Side-chain changes in a nanobody against a YdeI/OmpD-associated family protein

The target was a YdeI/OmpD-associated family protein, or possibly one domain of it, with the sequence: MKAYIHEAIEVEKAGLKVDVNKNIELNIPEELQKKFDEIPALKTAFEALTPGRQRAYTLYFSQAKQSKTRESRVEKYVQKILDGKGLKD

The starting binder was a nanobody (VHH): EVQLQASGGGLVQPGGSLRLSCAASGIDIPDILMSWYRQAPGKQREVVATIYRSVPINYQDSVEGRFTISRDMAKNTVYLQMNSLKPEDTAVYFCNAIRLSLGIIQYWGQGTQVTVSS

Structure prediction before any mutation:
Amino acid sequence: MKAYIHEAIEVEKAGLKVDVNKNIELNIPEELQKKFDEIPALKTAFEALTPGRQRAYTLYFSQAKQSKTRESRVEKYVQKILDGKGLKD
Amino acid sequence: EVQLQASGGGLVQPGGSLRLSCAASGIDIPDILMSWYRQAPGKQREVVATIYRSVPINYQDSVEGRFTISRDMAKNTVYLQMNSLKPEDTAVYFCNAIRLSLGIIQYWGQGTQVTVSS
């Protein structure tokens, strides 16, 4: 998933400069952080994913406006993350 | 009914070894994330080691190189081999299992005491 990179390209086309070399901080949703606390191996597996896969997961989880929906999304993908796979694999 | 039965604790001198066992019934280990936790007096329970299918085995920094988690699929049992034990390893050790299918469900075994003292 390259939505962030695509957004940076669109901003550059409009004449605005974006420093694409800065660290891209992941906004880990609370529900994912709670799951990391419950399952420490999940955090290790998530951190071993490529940055693009990490971003795809966090964006997908965060899109839900209700916490219960974010929690449900996280739970559905715990095993896939543990297996080292991305959102769409 | 899922049951986890931890055993193998005891009193041992510094530098000694113990092997903890966690026998599981009512679940199949290959599809279950298994962890050893420990809780020292006055401290929070902390994960020591976790074993799951294709995930690289992760150890707490303070035990890496000294402890080894393993499993015996025929006996449905997970082990923690503890070598070069130090007084700071003194704790109650707990076996934990997490079933990942159809929701996330945790199971805990009873603790087994490990005491490292001269």

The site comprised helical target residues K35, E38, P40, A41, T44, A45, A48, E75, V78, Q79, L82 and D83, and loop residues I39 and G84. Numbering is sequential along each chain and follows no antibody scheme. Every structure and binding outcome described here was computed, not measured.

Initially, binder L33 (CDR1) lay against target L82, and framework V47 against P40. In CDR2, T50 contacted A41, N58 hydrogen-bonded to T44, and Y52 hydrogen-bonded to Q79 while resting on L82. In CDR3, I98 met I39, L100 met Q79 and L82, and I104 met E75 and V78. Each mutant was made from, and compared with, the best design so far, called the incumbent. All changes were in the binder.

Mutant 1 combined R53E and V55A in CDR2 with L100I in CDR3. R53 had grazed target Q79, V55 had grazed L82, and L100 had rested against both. Predicted binding was reduced, and the starting design remained the incumbent. No reliable complex was obtained. A glutamate near target D83 may have been repelled, but the effects of the three changes could not be separated.

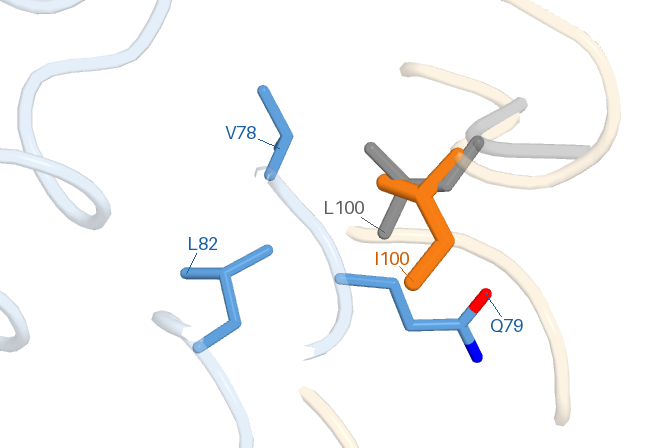
L100I near target V78, Q79 and L82, with the mutant overlaid on the earlier pose; the old side chain is gray, the new one orange and target residues blue. The close-ups each come from a single predicted structure, whose polar contacts are dashed; only those that persist from model to model count as bonds in the text.

Mutant 2 carried I104D, replacing a CDR3 isoleucine that lay against target E75 and V78. The change reduced predicted binding and was dropped. The binder could not be placed with confidence. Aspartate probably suited neither neighbor, offering little nonpolar surface to V78 and bringing a negative charge toward E75.

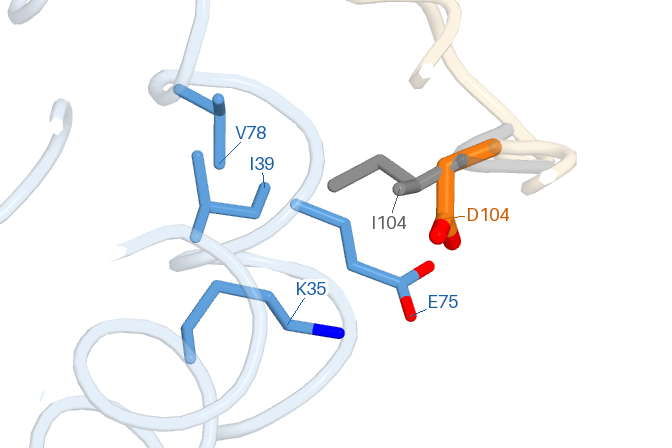
I104D overlaid on the earlier pose, with target K35, I39, E75 and V78.

Mutant 3 made the conservative change R53K, where the arginine had only brushed target Q79. Predicted binding was essentially unchanged, so the incumbent stayed. K53 formed a salt bridge with target D83. The new pair brought no net gain, perhaps because exposed charges are already well solvated by water.

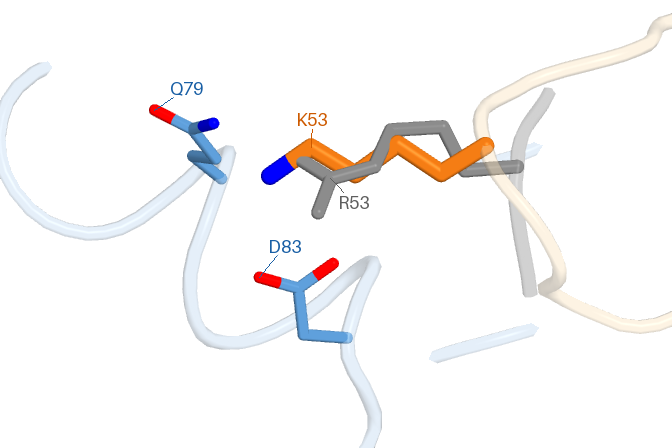
R53K with target Q79 and D83.

Mutant 4 shortened a CDR1 residue through L33V. The leucine had been in contact with target L82. Predicted binding was reduced, and L33 was kept. No dependable pose emerged. Valine is also hydrophobic, but it branches closer to the backbone and may have failed to reach L82.

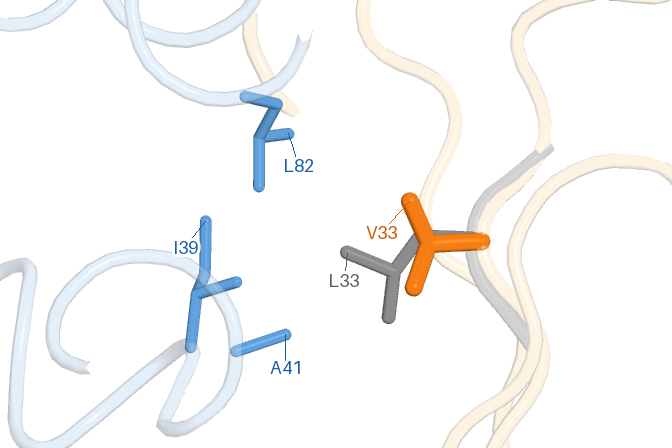
L33V overlaid on the earlier pose, with target I39, A41 and L82.

Mutant 5 introduced Y52N in CDR2, where tyrosine had hydrogen-bonded to target Q79 and leaned on L82. Predicted binding improved, and this mutant became the incumbent. N52 preserved both interactions and added hydrogen bonds to D83 and the backbone of L82. Binder R53 also formed a salt bridge with D83 in this design. The compact amide probably fitted the polar groups at this helix end better than the bulky ring had.

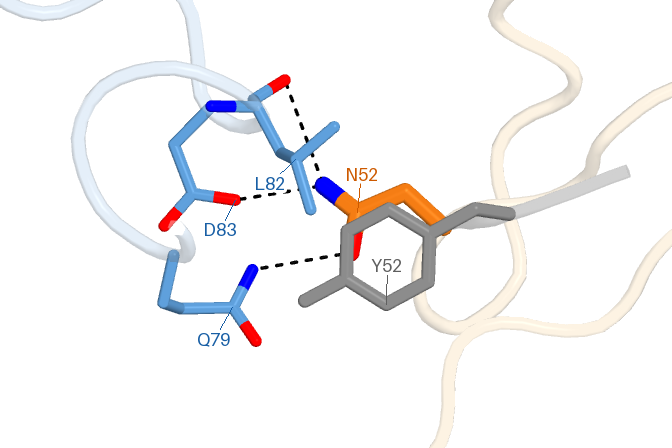
Y52N with target Q79, L82 and D83.

Mutant 6 combined L33F, I98L and L100A. L33 had contacted target L82, I98 had contacted I39, and L100 had covered Q79 and L82. Together the changes left predicted binding about unchanged, and none was retained. F33 spread across Q79, L82 and D83, L98 stayed on I39, and A100 met V78 and Q79. In the binder framework, Y37 gained a hydrogen bond to the backbone of target A41, and V47 gained contact with that residue. However, N52 lost its bonds to Q79 and the L82 backbone, and the R53 salt bridge disappeared. The gains and losses appeared to cancel.

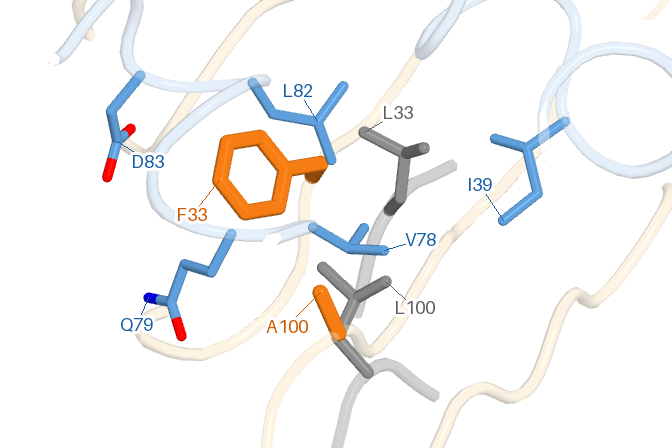
L100A and L33F with target I39, V78, Q79, L82 and D83.

Mutant 7 carried L100A alone, removing most of the side chain that lay on target Q79 and L82. Predicted binding was greatly reduced, and the change was rejected. The modelled complex was unreliable. Since mutant 6 had tolerated the same alanine, L33F, I98L or both had evidently compensated there. The larger F33, which reached Q79 and L82, was a plausible substitute for the missing leucine.

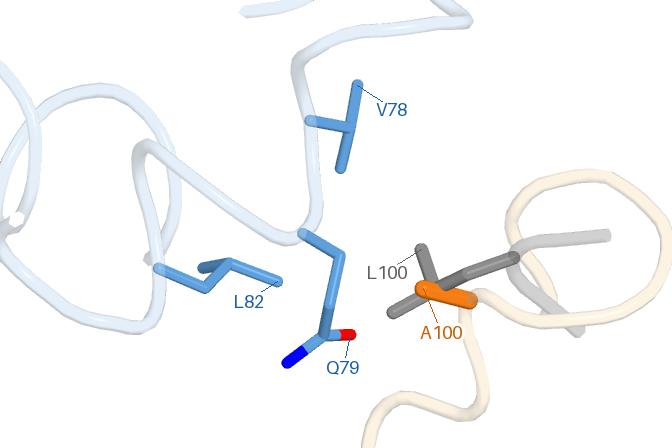
L100A with target V78, Q79 and L82.

Mutant 8 placed a charge in CDR3 through I98D, at a residue that had rested on target I39. A large reduction in predicted binding followed, and I98 was kept. No pose could be trusted. Leucine had maintained the I39 contact in mutant 6, whereas aspartate probably gave up that hydrophobic pairing and may have been repelled by nearby target E38.

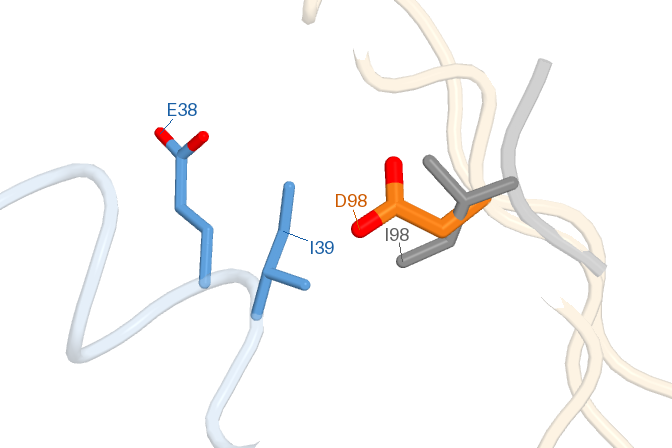
I98D overlaid on the earlier pose, with target E38 and I39.

Mutant 9 carried R53I, replacing the arginine that paired with target D83 in the incumbent. Predicted binding was sharply reduced, so arginine stayed. The binder had no well-defined placement. Isoleucine cannot form a salt bridge, and the contrast with the tolerated lysine of mutant 3 suggested a preference for a long, positively charged side chain.

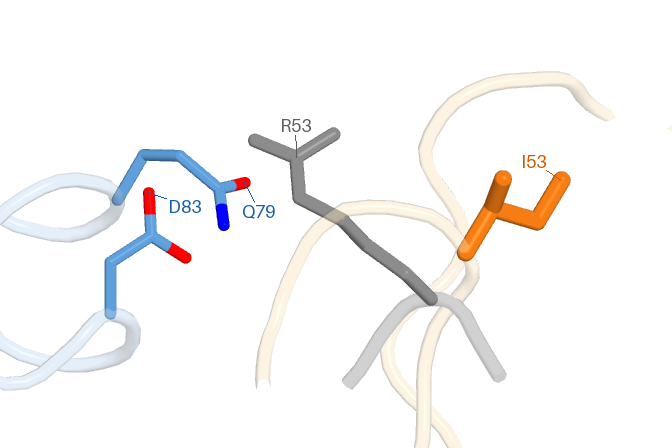
R53I with target Q79 and D83.

Mutant 10 introduced L33S, exchanging the leucine against target L82 for a small polar residue. This reduced predicted binding and was not carried forward. The pose was uncertain. As with valine in mutant 4, a shorter side chain probably left L82 poorly covered.

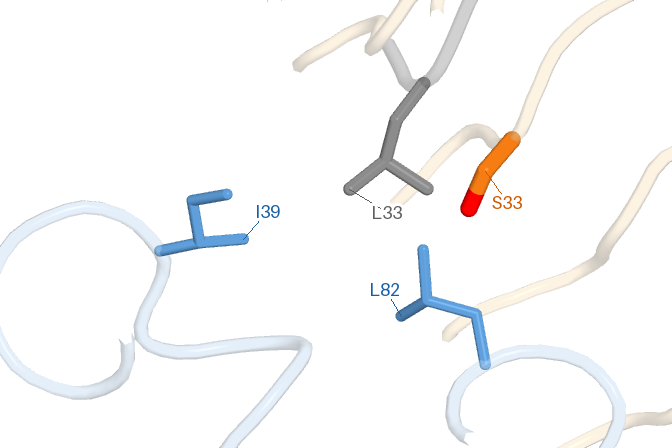
L33S with target I39 and L82.

Mutant 11 combined L33F, L100A and S101E. L33 had touched target L82 and L100 had touched Q79 and L82, while S101 in CDR3 had made no persistent contact. Predicted binding was improved, and all three changes entered the incumbent. F33 lay against A41, A45 and L82. A100 met V78 and Q79 and hydrogen-bonded to Q79 through its backbone, and E101 also contacted Q79. Binder Y37 and V47 gained contact with A41, Y37 also bonding to its backbone, while the N52 bond to Q79 and the I98 contact with I39 were lost. The ring may have filled a nonpolar patch while alanine let CDR3 approach more closely. E101 could not be credited alone, because this mutant also differed from mutant 6 at position 98.

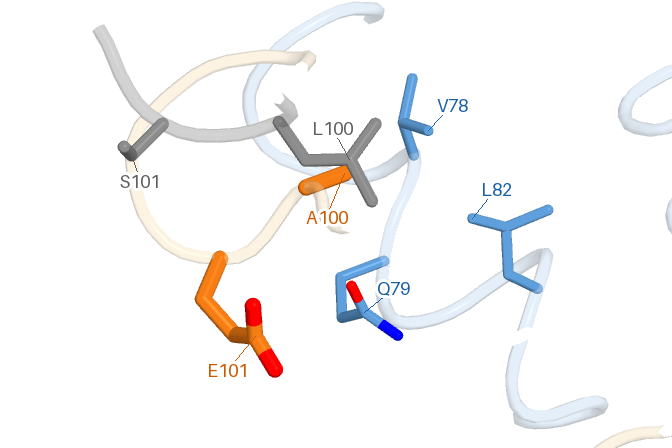
L100A and S101E with target V78, Q79 and L82.

Mutant 12 carried S35W, R53H and Q106V. Binder S35 (CDR1) had grazed target A41, R53 had paired with D83, and Q106 (CDR3) had lain against I39. The combination reduced predicted binding and was discarded. W35 settled against A41, V106 stayed on I39, and I98 regained I39. However, H53 only brushed D83, and binder Y37 lost its contacts with P40 and A41, including the hydrogen bond. Tryptophan may have crowded out Y37, although the lost salt bridge was an equally plausible cause.

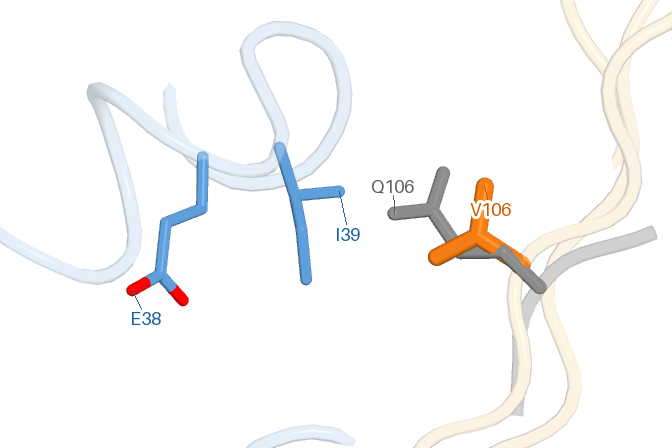
Q106V with target E38 and I39.

Mutant 13 made the single change Q106E, at the glutamine resting on target I39. Predicted binding was greatly reduced, and the incumbent was retained. No credible complex resulted. Because the two side chains are nearly identical in shape, charge was the likely cause: a carboxylate is costly to bury against I39 and would sit near target E38.

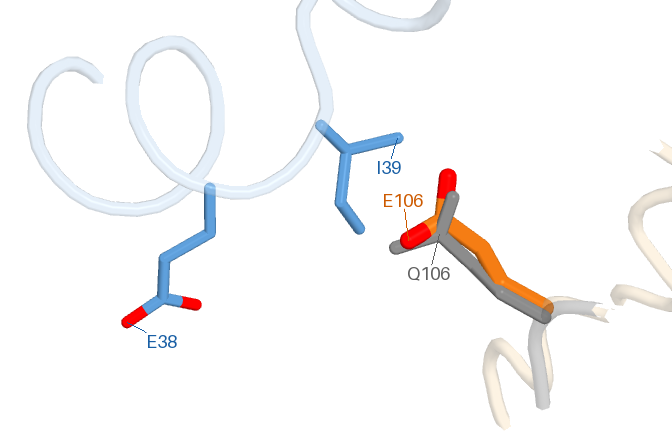
Q106E overlaid on the earlier pose, with target E38 and I39.

Mutant 14 introduced N52L, where asparagine had hydrogen-bonded to the backbone of target L82. The reduction in predicted binding was large, and N52 stayed. The binder's placement was unresolved. Unlike tyrosine and asparagine, leucine has no side-chain hydrogen-bonding group, and it was probably a poor neighbor for the L82 backbone and D83.

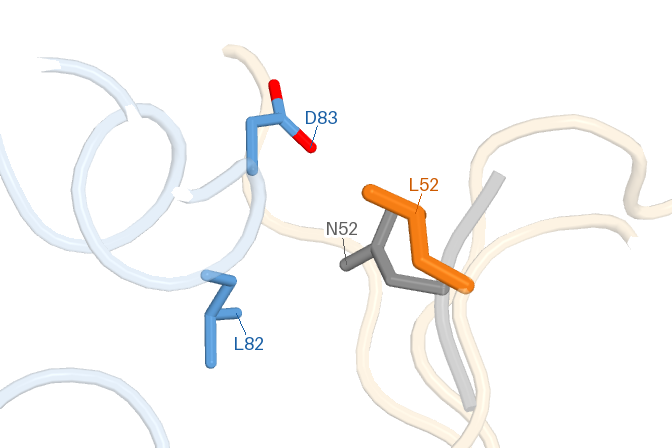
N52L overlaid on the earlier pose, with target L82 and D83.

Mutant 15 combined R53N, V55Y and I104R. R53 had paired with target D83, V55 had contacted D83 and G84, and I104 had lain among K35, I39 and V78. Predicted binding was severely reduced, and none of the changes was kept. No reliable pose was available. Loss of the salt bridge, extra bulk at position 55 and a positive charge near target K35 could each have contributed.

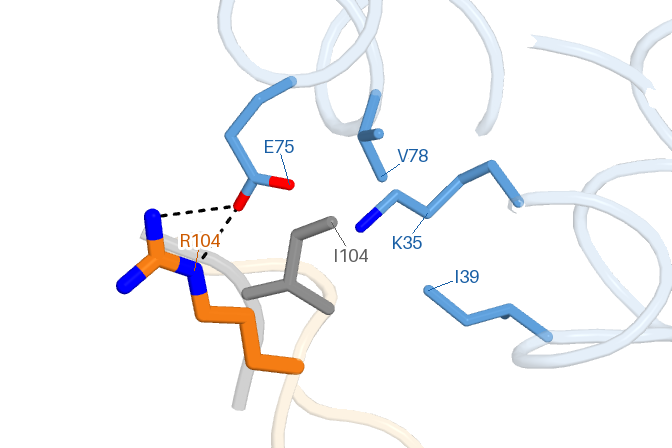
I104R with target K35, I39, E75 and V78.

Mutant 16 carried P30S in CDR1, where proline had made no persistent target contact. The change improved predicted binding and was adopted into the incumbent. S30 made no lasting contact either, so the contacts did not explain the gain. Removing proline's backbone constraint may have helped the loop that carries F33.

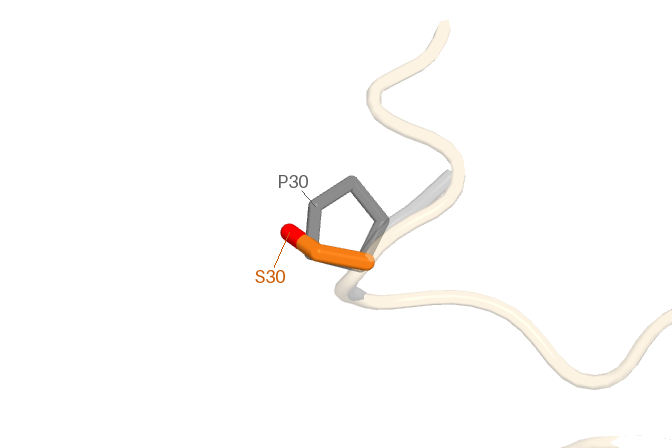
P30S, with no target residue close enough to be drawn.

Mutant 17 introduced V55G, removing a CDR2 side chain that had rested on target D83. Predicted binding improved, making this the new incumbent. G55 had no stable target contact. The salt bridge between R53 and D83, absent from the preceding incumbent, returned, while N52 lost its bond to the L82 backbone. Glycine may have given the loop the room or flexibility to bring R53 to D83.

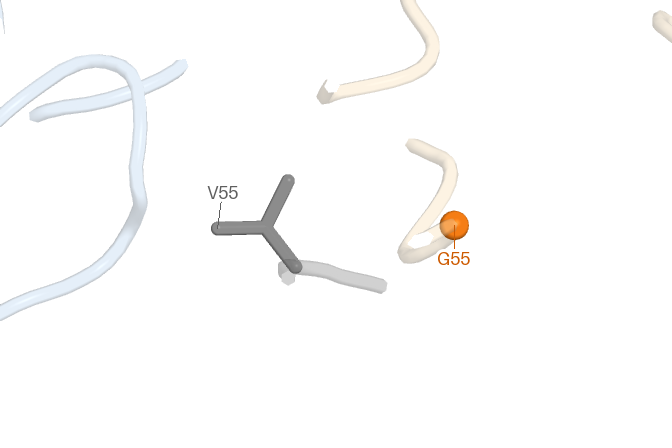
V55G with the earlier binder overlaid on the new pose and no target residue close enough to be drawn.

Mutant 17 was the best design overall, with a confidently modelled interface and greatly improved predicted binding relative to the start. It carried P30S, L33F, Y52N, V55G, L100A and S101E: EVQLQASGGGLVQPGGSLRLSCAASGIDISDIFMSWYRQAPGKQREVVATINRSGPINYQDSVEGRFTISRDMAKNTVYLQMNSLKPEDTAVYFCNAIRAELGIIQYWGQGTQVTVSS

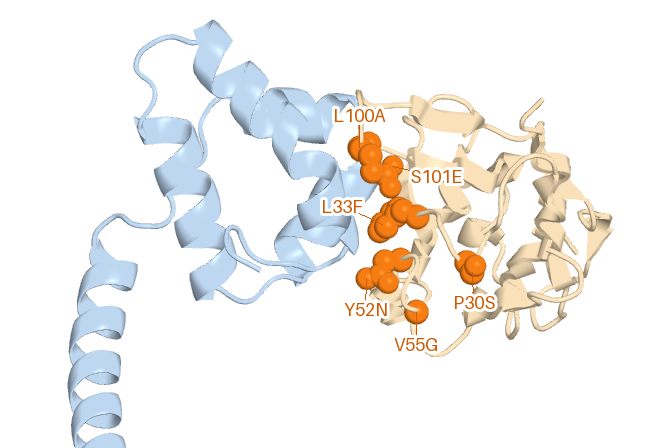
The final complex, with the target pale blue, the binder pale orange and side chains that differ from the start as orange spheres.

The predictions favored nonpolar cover for the center of this site. Binder F33 lay on target A41, A45 and L82, I98 on L82, and I104 on K35, I39 and V78, with uncharged Q106 also against I39. Framework Y37 and V47 covered P40 and A41, Y37 bonding to the A41 backbone, while T50 and N58 met T44. Alanine at 100, against V78 and Q79, was acceptable only in combinations that included F33, and was favored when E101 was present and I98 retained.

Near target D83, the predictions favored a long, positive side chain at binder position 53, a small polar one at 52 and glycine at 55, although the hydrogen bonds of N52 did not persist in the final model. Away from the contact surface, serine was preferred to proline at 30. The changes to avoid, according to the predictions, were acidic residues at 98, 104 and 106, shorter side chains at 33, aliphatic replacements at 52 and 53, and trimming L100 on its own.